# Designing a minibinder against dihydrofolate reductase

Our target was bacterial dihydrofolate reductase: MRIAMIAAMANNRVIGKDNKMPWHLPEDLKHFKAMTLGKPVVMGRKTFESIGRPLPGRHNIVISRQADYHIEGVSCVSSFEQAKQLVTDCDELVVIGGGQLYKEILPLADILYLTFIELTVDGDTFFPEWDDDSWTLQDKVNQVNAAQLQYSFNTFVRKC

The starting minibinder was: GSSDYKDIMELLYRMKEEVEENGDGDPEELLEIVDYLYEWYEDNPGLDEEEEEEILEIFDDLLFFIAYKRLNQ

A model of the two together, with the target as the first chain:
Amino acid sequence: MRIAMIAAMANNRVIGKDNKMPWHLPEDLKHFKAMTLGKPVVMGRKTFESIGRPLPGRHNIVISRQADYHIEGVSCVSSFEQAKQLVTDCDELVVIGGGQLYKEILPLADILYLTFIELTVDGDTFFPEWDDDSWTLQDKVNQVNAAQLQYSFNTFVRKC
Amino acid sequence: GSSDYKDIMELLYRMKEEVEENGDGDPEELLEIVDYLYEWYEDNPGLDEEEEEEILEIFDDLLFFIAYKRLNQ
């Protein structure tokens, strides 16, 4: 089973400002949906509370240290190790955020699906730095949208 | 009934177009609307399989937009 992380970021690894994405990129929404469809998704409690309901069509796993945290239709666990134990017969588990969970799971991740957006904005939440020597860029797709925003979809695979 | 389903689907398709084609929509406002319509969906056991699949696909699209906007914590 591969451990994947998916994120979109502006320059300097900015993923958020004031609990919002500081960019307008509907094409990344379609990418995010395509990359997570049919896969178990793992998120922190705050991320789940922001979306308000389980994402349809996939196994939703929420990590919370609160012992009584329970949501109907969602697998609530206290650690990433428990999350992995729930999904032993799938090919890939996808971490969808937030920033603290990315930082904690990056050392365990096998694959990164990263959207790089050529935009410099102020941010308060960041994707963790990763070591270039530990990762191979497997695929890069450069795009420009109607608003002239340049971005790319990138797949990084951890080196053996 | 059937007229309720048609009105709800028209609203859902408009919301889907706004988020997917134009990237428009306030996530907080969208989530409130989605929550209300999801409660309607849960209370409406009379939908056939095609109707159910269609409505869940649109909820999925809207929820992914909201999640996308909020994956920064």

Every structure and binding effect described here came from computation, and none was measured.

## 1. F64I, K69Q and N72F

We began with F64I and K69Q in binder helix 3, and N72F in the tail. F64 lay against target L29, F32, K33, L55 and R58, K69 grazed target W23, and N72 hydrogen-bonded to the backbone of target N19 and K20.

Predicted affinity hardly moved, so the starting design remained our template, the best design so far. I64 gave up target L55 and R58, Q69 made only glancing contacts, and F72 settled against target I15, M21 and Y102. Gains and losses may have cancelled.

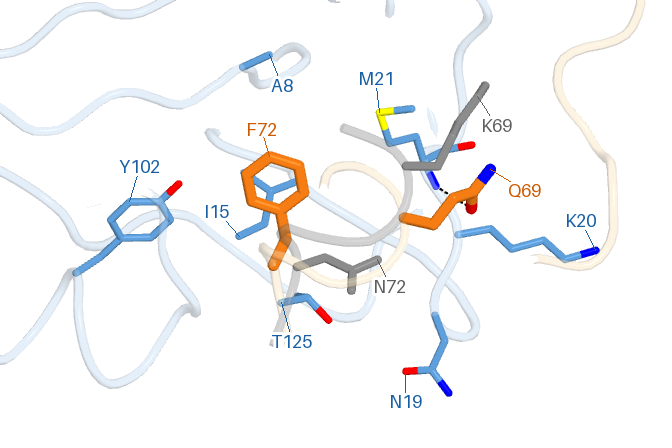
N72F and K69Q near target I15, N19, K20, M21 and Y102, with old side chains gray, new ones orange and target residues blue. The close-ups each come from a single predicted structure, whose polar contacts are dashed; the text counts only contacts that most of the models share.

## 2. Y68F

Y68F removed the hydroxyl from a helix 3 ring that rested against target M21, D28 and L29.

The mutant was predicted to bind worse, and the template stayed. The calculation could not place this binder reliably, so there were no new contacts to explain the loss.

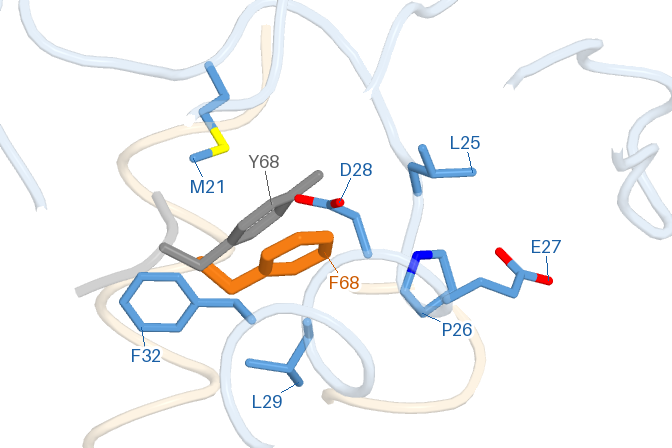
Y68F laid onto the template's pose, near target M21, D28, L29 and F32.

## 3. F64I

Here F64I came alone, replacing the helix 3 ring that spanned target L29, F32, K33, L55 and R58.

The modelled interaction was about as strong as before, and the change was not kept. Isoleucine held target L29, F32 and K33 while losing the others. Covering this core patch with a hydrophobic side chain was apparently enough.

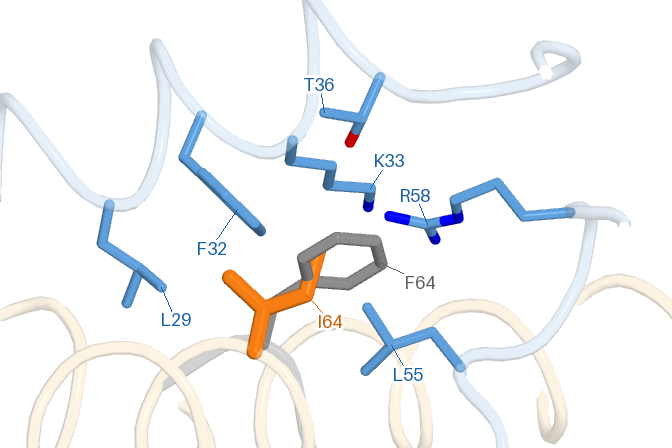
F64I beside target L29, F32, K33, L55 and R58.

## 4. N22D, Y68F and K69R

This mutant combined N22D in helix 1 with Y68F and K69R. N22 had a backbone hydrogen bond with target H24, Y68 met target M21, D28 and L29, and K69 brushed target W23.

It was disfavored by the calculation and set aside. Again no trustworthy pose emerged. Y68F was the natural suspect, having done the same alone.

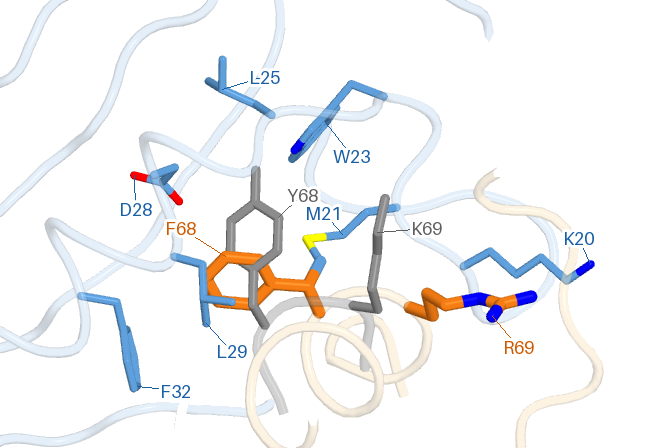
Y68F and K69R with target M21, W23, D28 and L29.

## 5. F64I, A67L and Y68F

F64I, A67L and Y68F lay along one face of helix 3. The small A67 touched target I51 and L55, between F64 at the target's L29, F32 and K33 patch and Y68 at its M21, D28 and L29.

Predicted affinity rose sharply, and this mutant became the template. L67 contacted target F32 and I51, F68 added target F32, and I64 retained the core patch. Elsewhere, binder E42 and E57 formed salt bridges with target R53 and K33 respectively, while binder L71 left target F32 and I96.

What had happened? Neither F64I nor Y68F had helped alone, which pointed toward the larger leucine completing a hydrophobic cluster around target F32. But A67L was never tried alone, so the credit belonged to the combination.

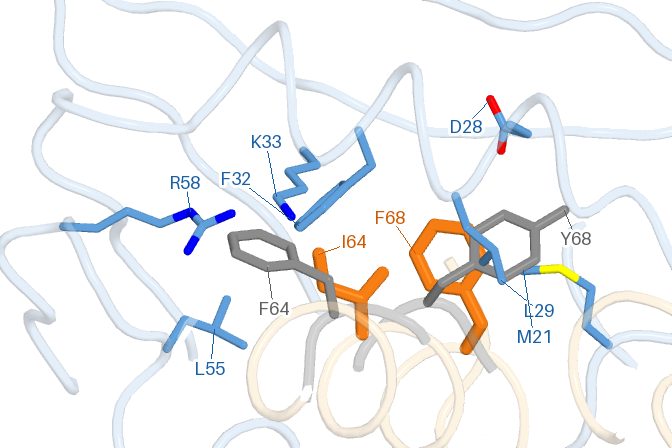
F64I and Y68F among target M21, D28, L29, F32 and K33.

## 6. E21L, Y38L and I66M

Each helix now took a change: E21L, Y38L and I66M. E21 had skimmed target H24, Y38 in helix 2 had leaned on target R53, and I66 had sat against target I51.

The mutant underperformed badly in silico, leaving the template in place. L21 stayed peripheral and L38 still met target R53, but binder E42 lost its salt bridge to that arginine, and M66 scarcely reached target I51. Either loss could have contributed.

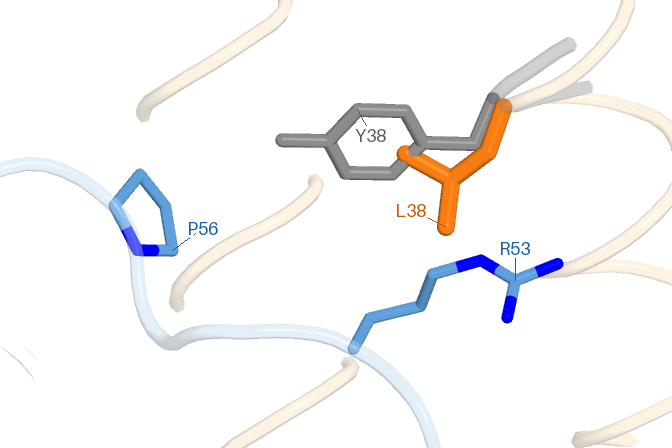
Y38L next to target R53 and P56.

## 7. N22D, L31K and F68Y

Next came N22D, L31K and F68Y. N22 lightly touched target H24, L31 in helix 2 contacted target I51, and F68 lay among target M21, D28, L29 and F32.

The calculation had no real preference, so the template stood. D22 remained marginal, K31 reached target S50 and I51, and Y68 added a hydrogen bond to target D28. That bond may only have repaid the cost of taking polar groups out of water. Notice that the hydroxyl, which mattered in the starting design, brought no evident advantage in this company.

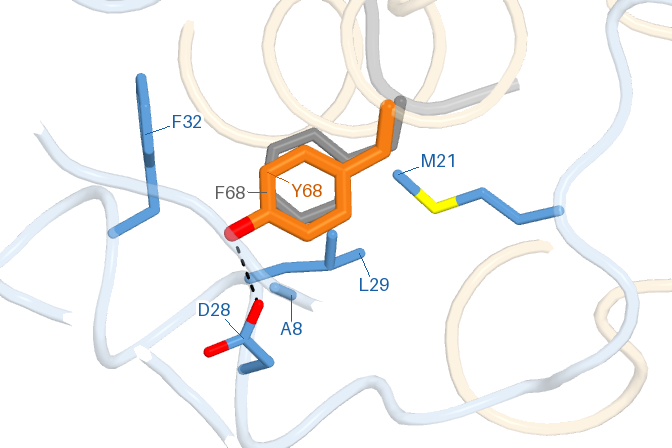
F68Y with target M21, D28, L29 and F32.

## 8. E20K, N22Q and L63I

E20K and N22Q in helix 1 accompanied L63I in helix 3. E20 had a backbone hydrogen bond with target H24, which N22 grazed, and L63 loosely bordered target I51, P54, L55 and P56.

The modelled interaction got much weaker, and nothing was carried forward. Yet the helix 1 contacts persisted, and I63 sat more snugly against target I51 and L55. The contacts did not explain the result, although the charge reversal or a β-branched residue in the helix might have been costly.

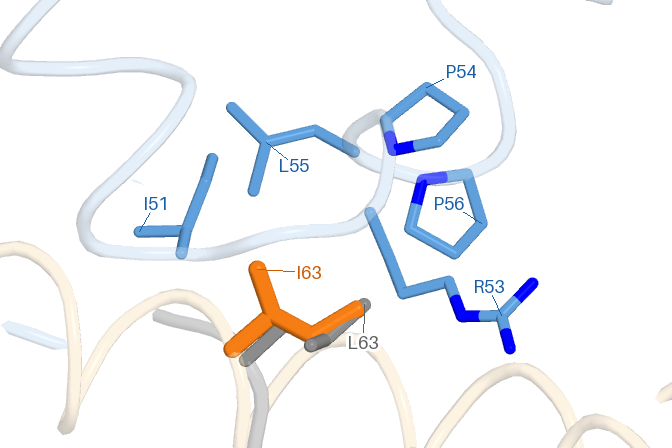
L63I beside target I51, P54, L55 and P56.

## 9. Y38H

Y38H changed only the helix 2 tyrosine that lay against target R53.

Predicted affinity fell, so tyrosine stayed. Histidine kept the contact and even hydrogen-bonded to the arginine, but binder E42 lost its salt bridge there, and binder L71 left target T47. Perhaps the larger tyrosine ring held the arginine where the glutamate could reach it.

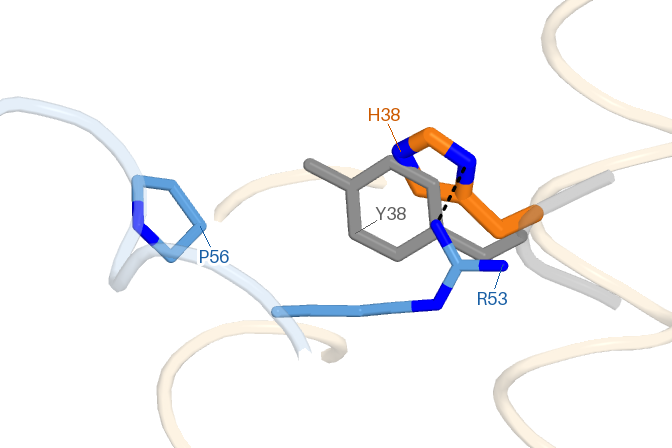
Y38H near target R53 and P56.

## 10. G23N, I64L and F68L

Here the changes were G23N, I64L and F68L. G23, in the loop after helix 1, just reached target H24. I64 covered target L29, F32 and K33, and F68 met target M21, D28, L29 and F32.

The calculation disfavored this mutant, and we kept the template. N23 moved against target H24 and L64 added target L55, while L68 lost target D28 and F32. Leucine's shape may have fitted poorly, or the loop may have needed glycine's flexibility; this mutant could not separate those possibilities.

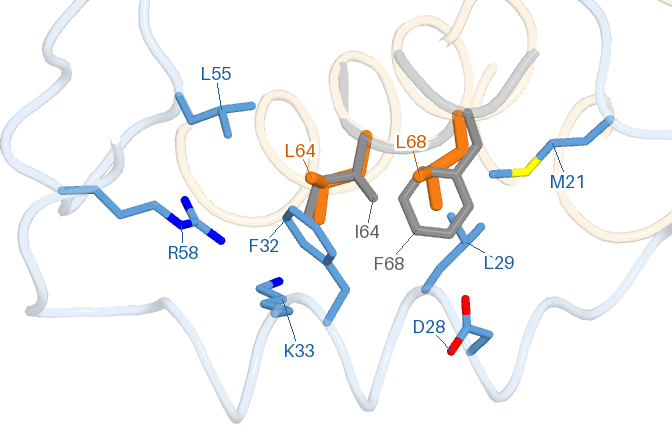
I64L and F68L among target M21, D28, L29, F32 and L55.

## 11. N22D, E39D and N72Q

We then had N22D, E39D and N72Q. N22 brushed target H24, E39 in helix 2 brushed target R53, and N72 rested on target I15.

This mutant was predicted to bind about as well as the template, which stayed. D22 changed little, D39 formed a salt bridge with target R53, and Q72 shifted to target G16. With binder D35 and E42 already serving that arginine, another acid probably had little to add.

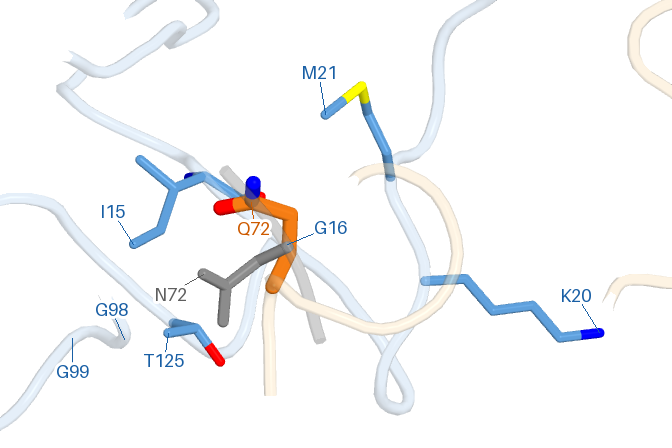
N72Q near target I15 and G16.

## 12. E21I, Y38D and F65W

E21I, Y38D and F65W were spread across the helices. E21 sat at the fringe of target H24, Y38 against target R53, and F65 against target L29.

Predicted affinity fell steeply, and the changes were dropped. I21 and W65 kept their predecessors' contacts. D38 made a salt bridge with target R53, but binder E42 again lost its own. A charge seemed a poor substitute for the ring, though the other changes may have shared the blame.

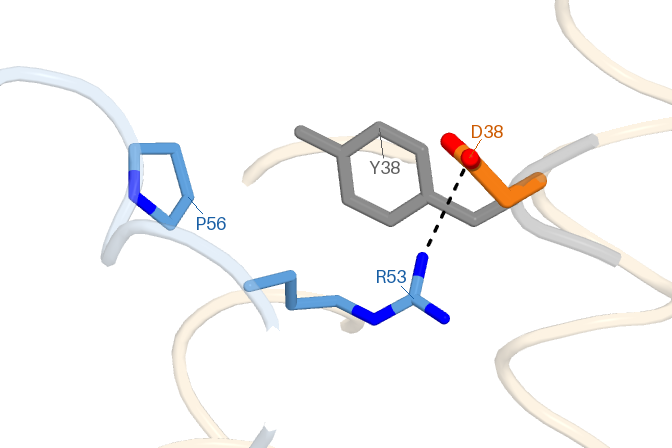
Y38D with target R53 and P56.

## 13. L67P

L67P put proline into helix 3, where leucine had contacted target F32 and I51.

The mutant was predicted to bind far worse and was discarded. No dependable pose was found. Proline, lacking the backbone hydrogen that a helix needs, likely distorted this segment while also removing hydrophobic bulk.

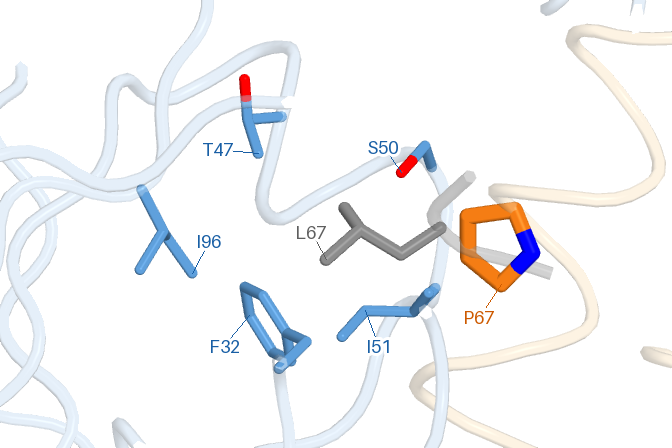
L67P laid onto the template's pose, near target F32 and I51.

## 14. V19E, E39I and D60E

This mutant carried V19E, E39I and D60E. V19 in helix 1 grazed target H24, and E39 grazed target R53. D60 in helix 3 lay against target K33 and P56 and formed a salt bridge with target R58.

It underperformed in silico, so the template held. All the replacements kept the same partners, leaving no obvious cause at the interface. Swapping hydrophobic and charged residues may have unsettled the binder's own helices.

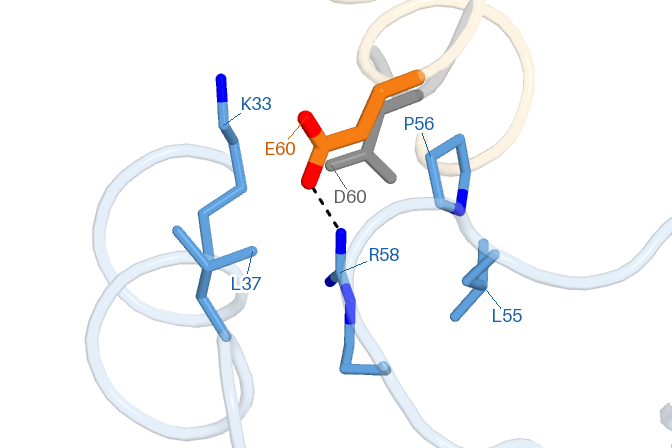
D60E beside target K33, P56 and R58.

## 15. E21Y, E57S and F68A

E21Y, E57S and F68A came together. E21 skimmed target H24, E57 in helix 3 held target K33 through a salt bridge and a backbone hydrogen bond, and F68 touched target M21, D28, L29 and F32.

The modelled interaction was essentially unchanged, as was our template. Y21 stayed peripheral, S57 traded the salt bridge for a hydrogen bond, and A68 reached only target M21. Unless the other changes compensated, the ring was dispensable here, so its loss alone was unlikely to explain mutant 10.

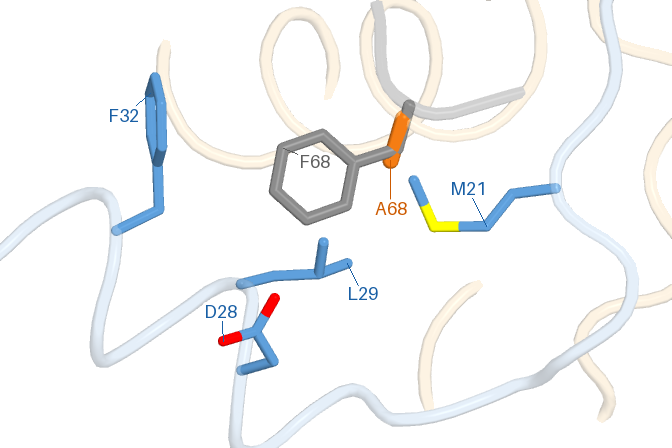
F68A with target M21, D28, L29 and F32.

## 16. E57D

E57D shortened the helix 3 acid that was paired with target K33.

This mutant outperformed the template in silico and replaced it. Aspartate kept both the salt bridge and the backbone hydrogen bond, while binder N72 lost touch with target I15. The contacts offered no clear explanation, but a shorter side chain may have sacrificed less freedom in making the same pair.

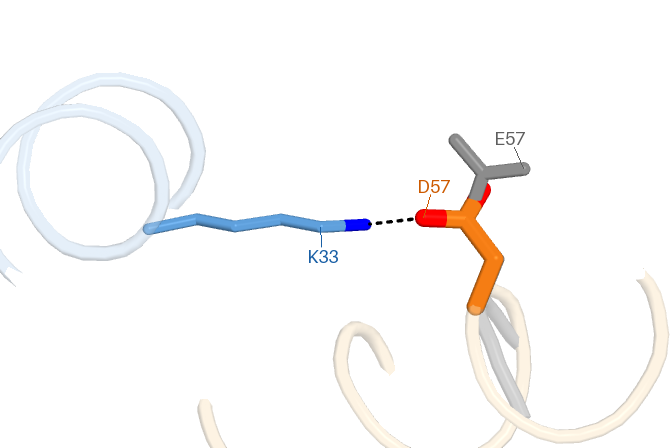
E57D next to target K33.

## What the predictions favored

The best design carried E57D, F64I, A67L and Y68F, and was predicted to bind far better than the start: GSSDYKDIMELLYRMKEEVEENGDGDPEELLEIVDYLYEWYEDNPGLDEEEEEEILDIFDDLLIFILFKRLNQ

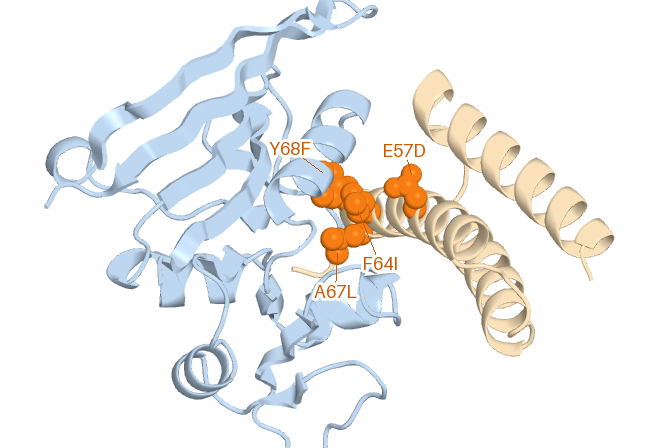
The final complex, with the target pale blue, the binder pale orange and side chains that differ from the start as orange spheres.

So what did this target want? The predictions favored a hydrophobic face on binder helix 3, built from I64, F65, I66, L67 and F68, against target M21, L29, F32 and I51. Leucine at 67 worked in combination with isoleucine at 64 and phenylalanine at 68. In that setting, position 68 appeared to tolerate tyrosine or alanine.

Around that face, the calculation favored acids opposite the target's basic residues: binder D57 and D61 at K33, binder D60 at R58, and binder D35 and E42 at R53. Aspartate was preferred to glutamate at 57, and every mutant that replaced binder Y38 lost predicted affinity.

The things to avoid were proline at 67, the loss of that tyrosine, and Y68F alone in the starting design. An added hydrogen bond or salt bridge was no guarantee of better predicted binding, particularly when an existing pair was lost along the way.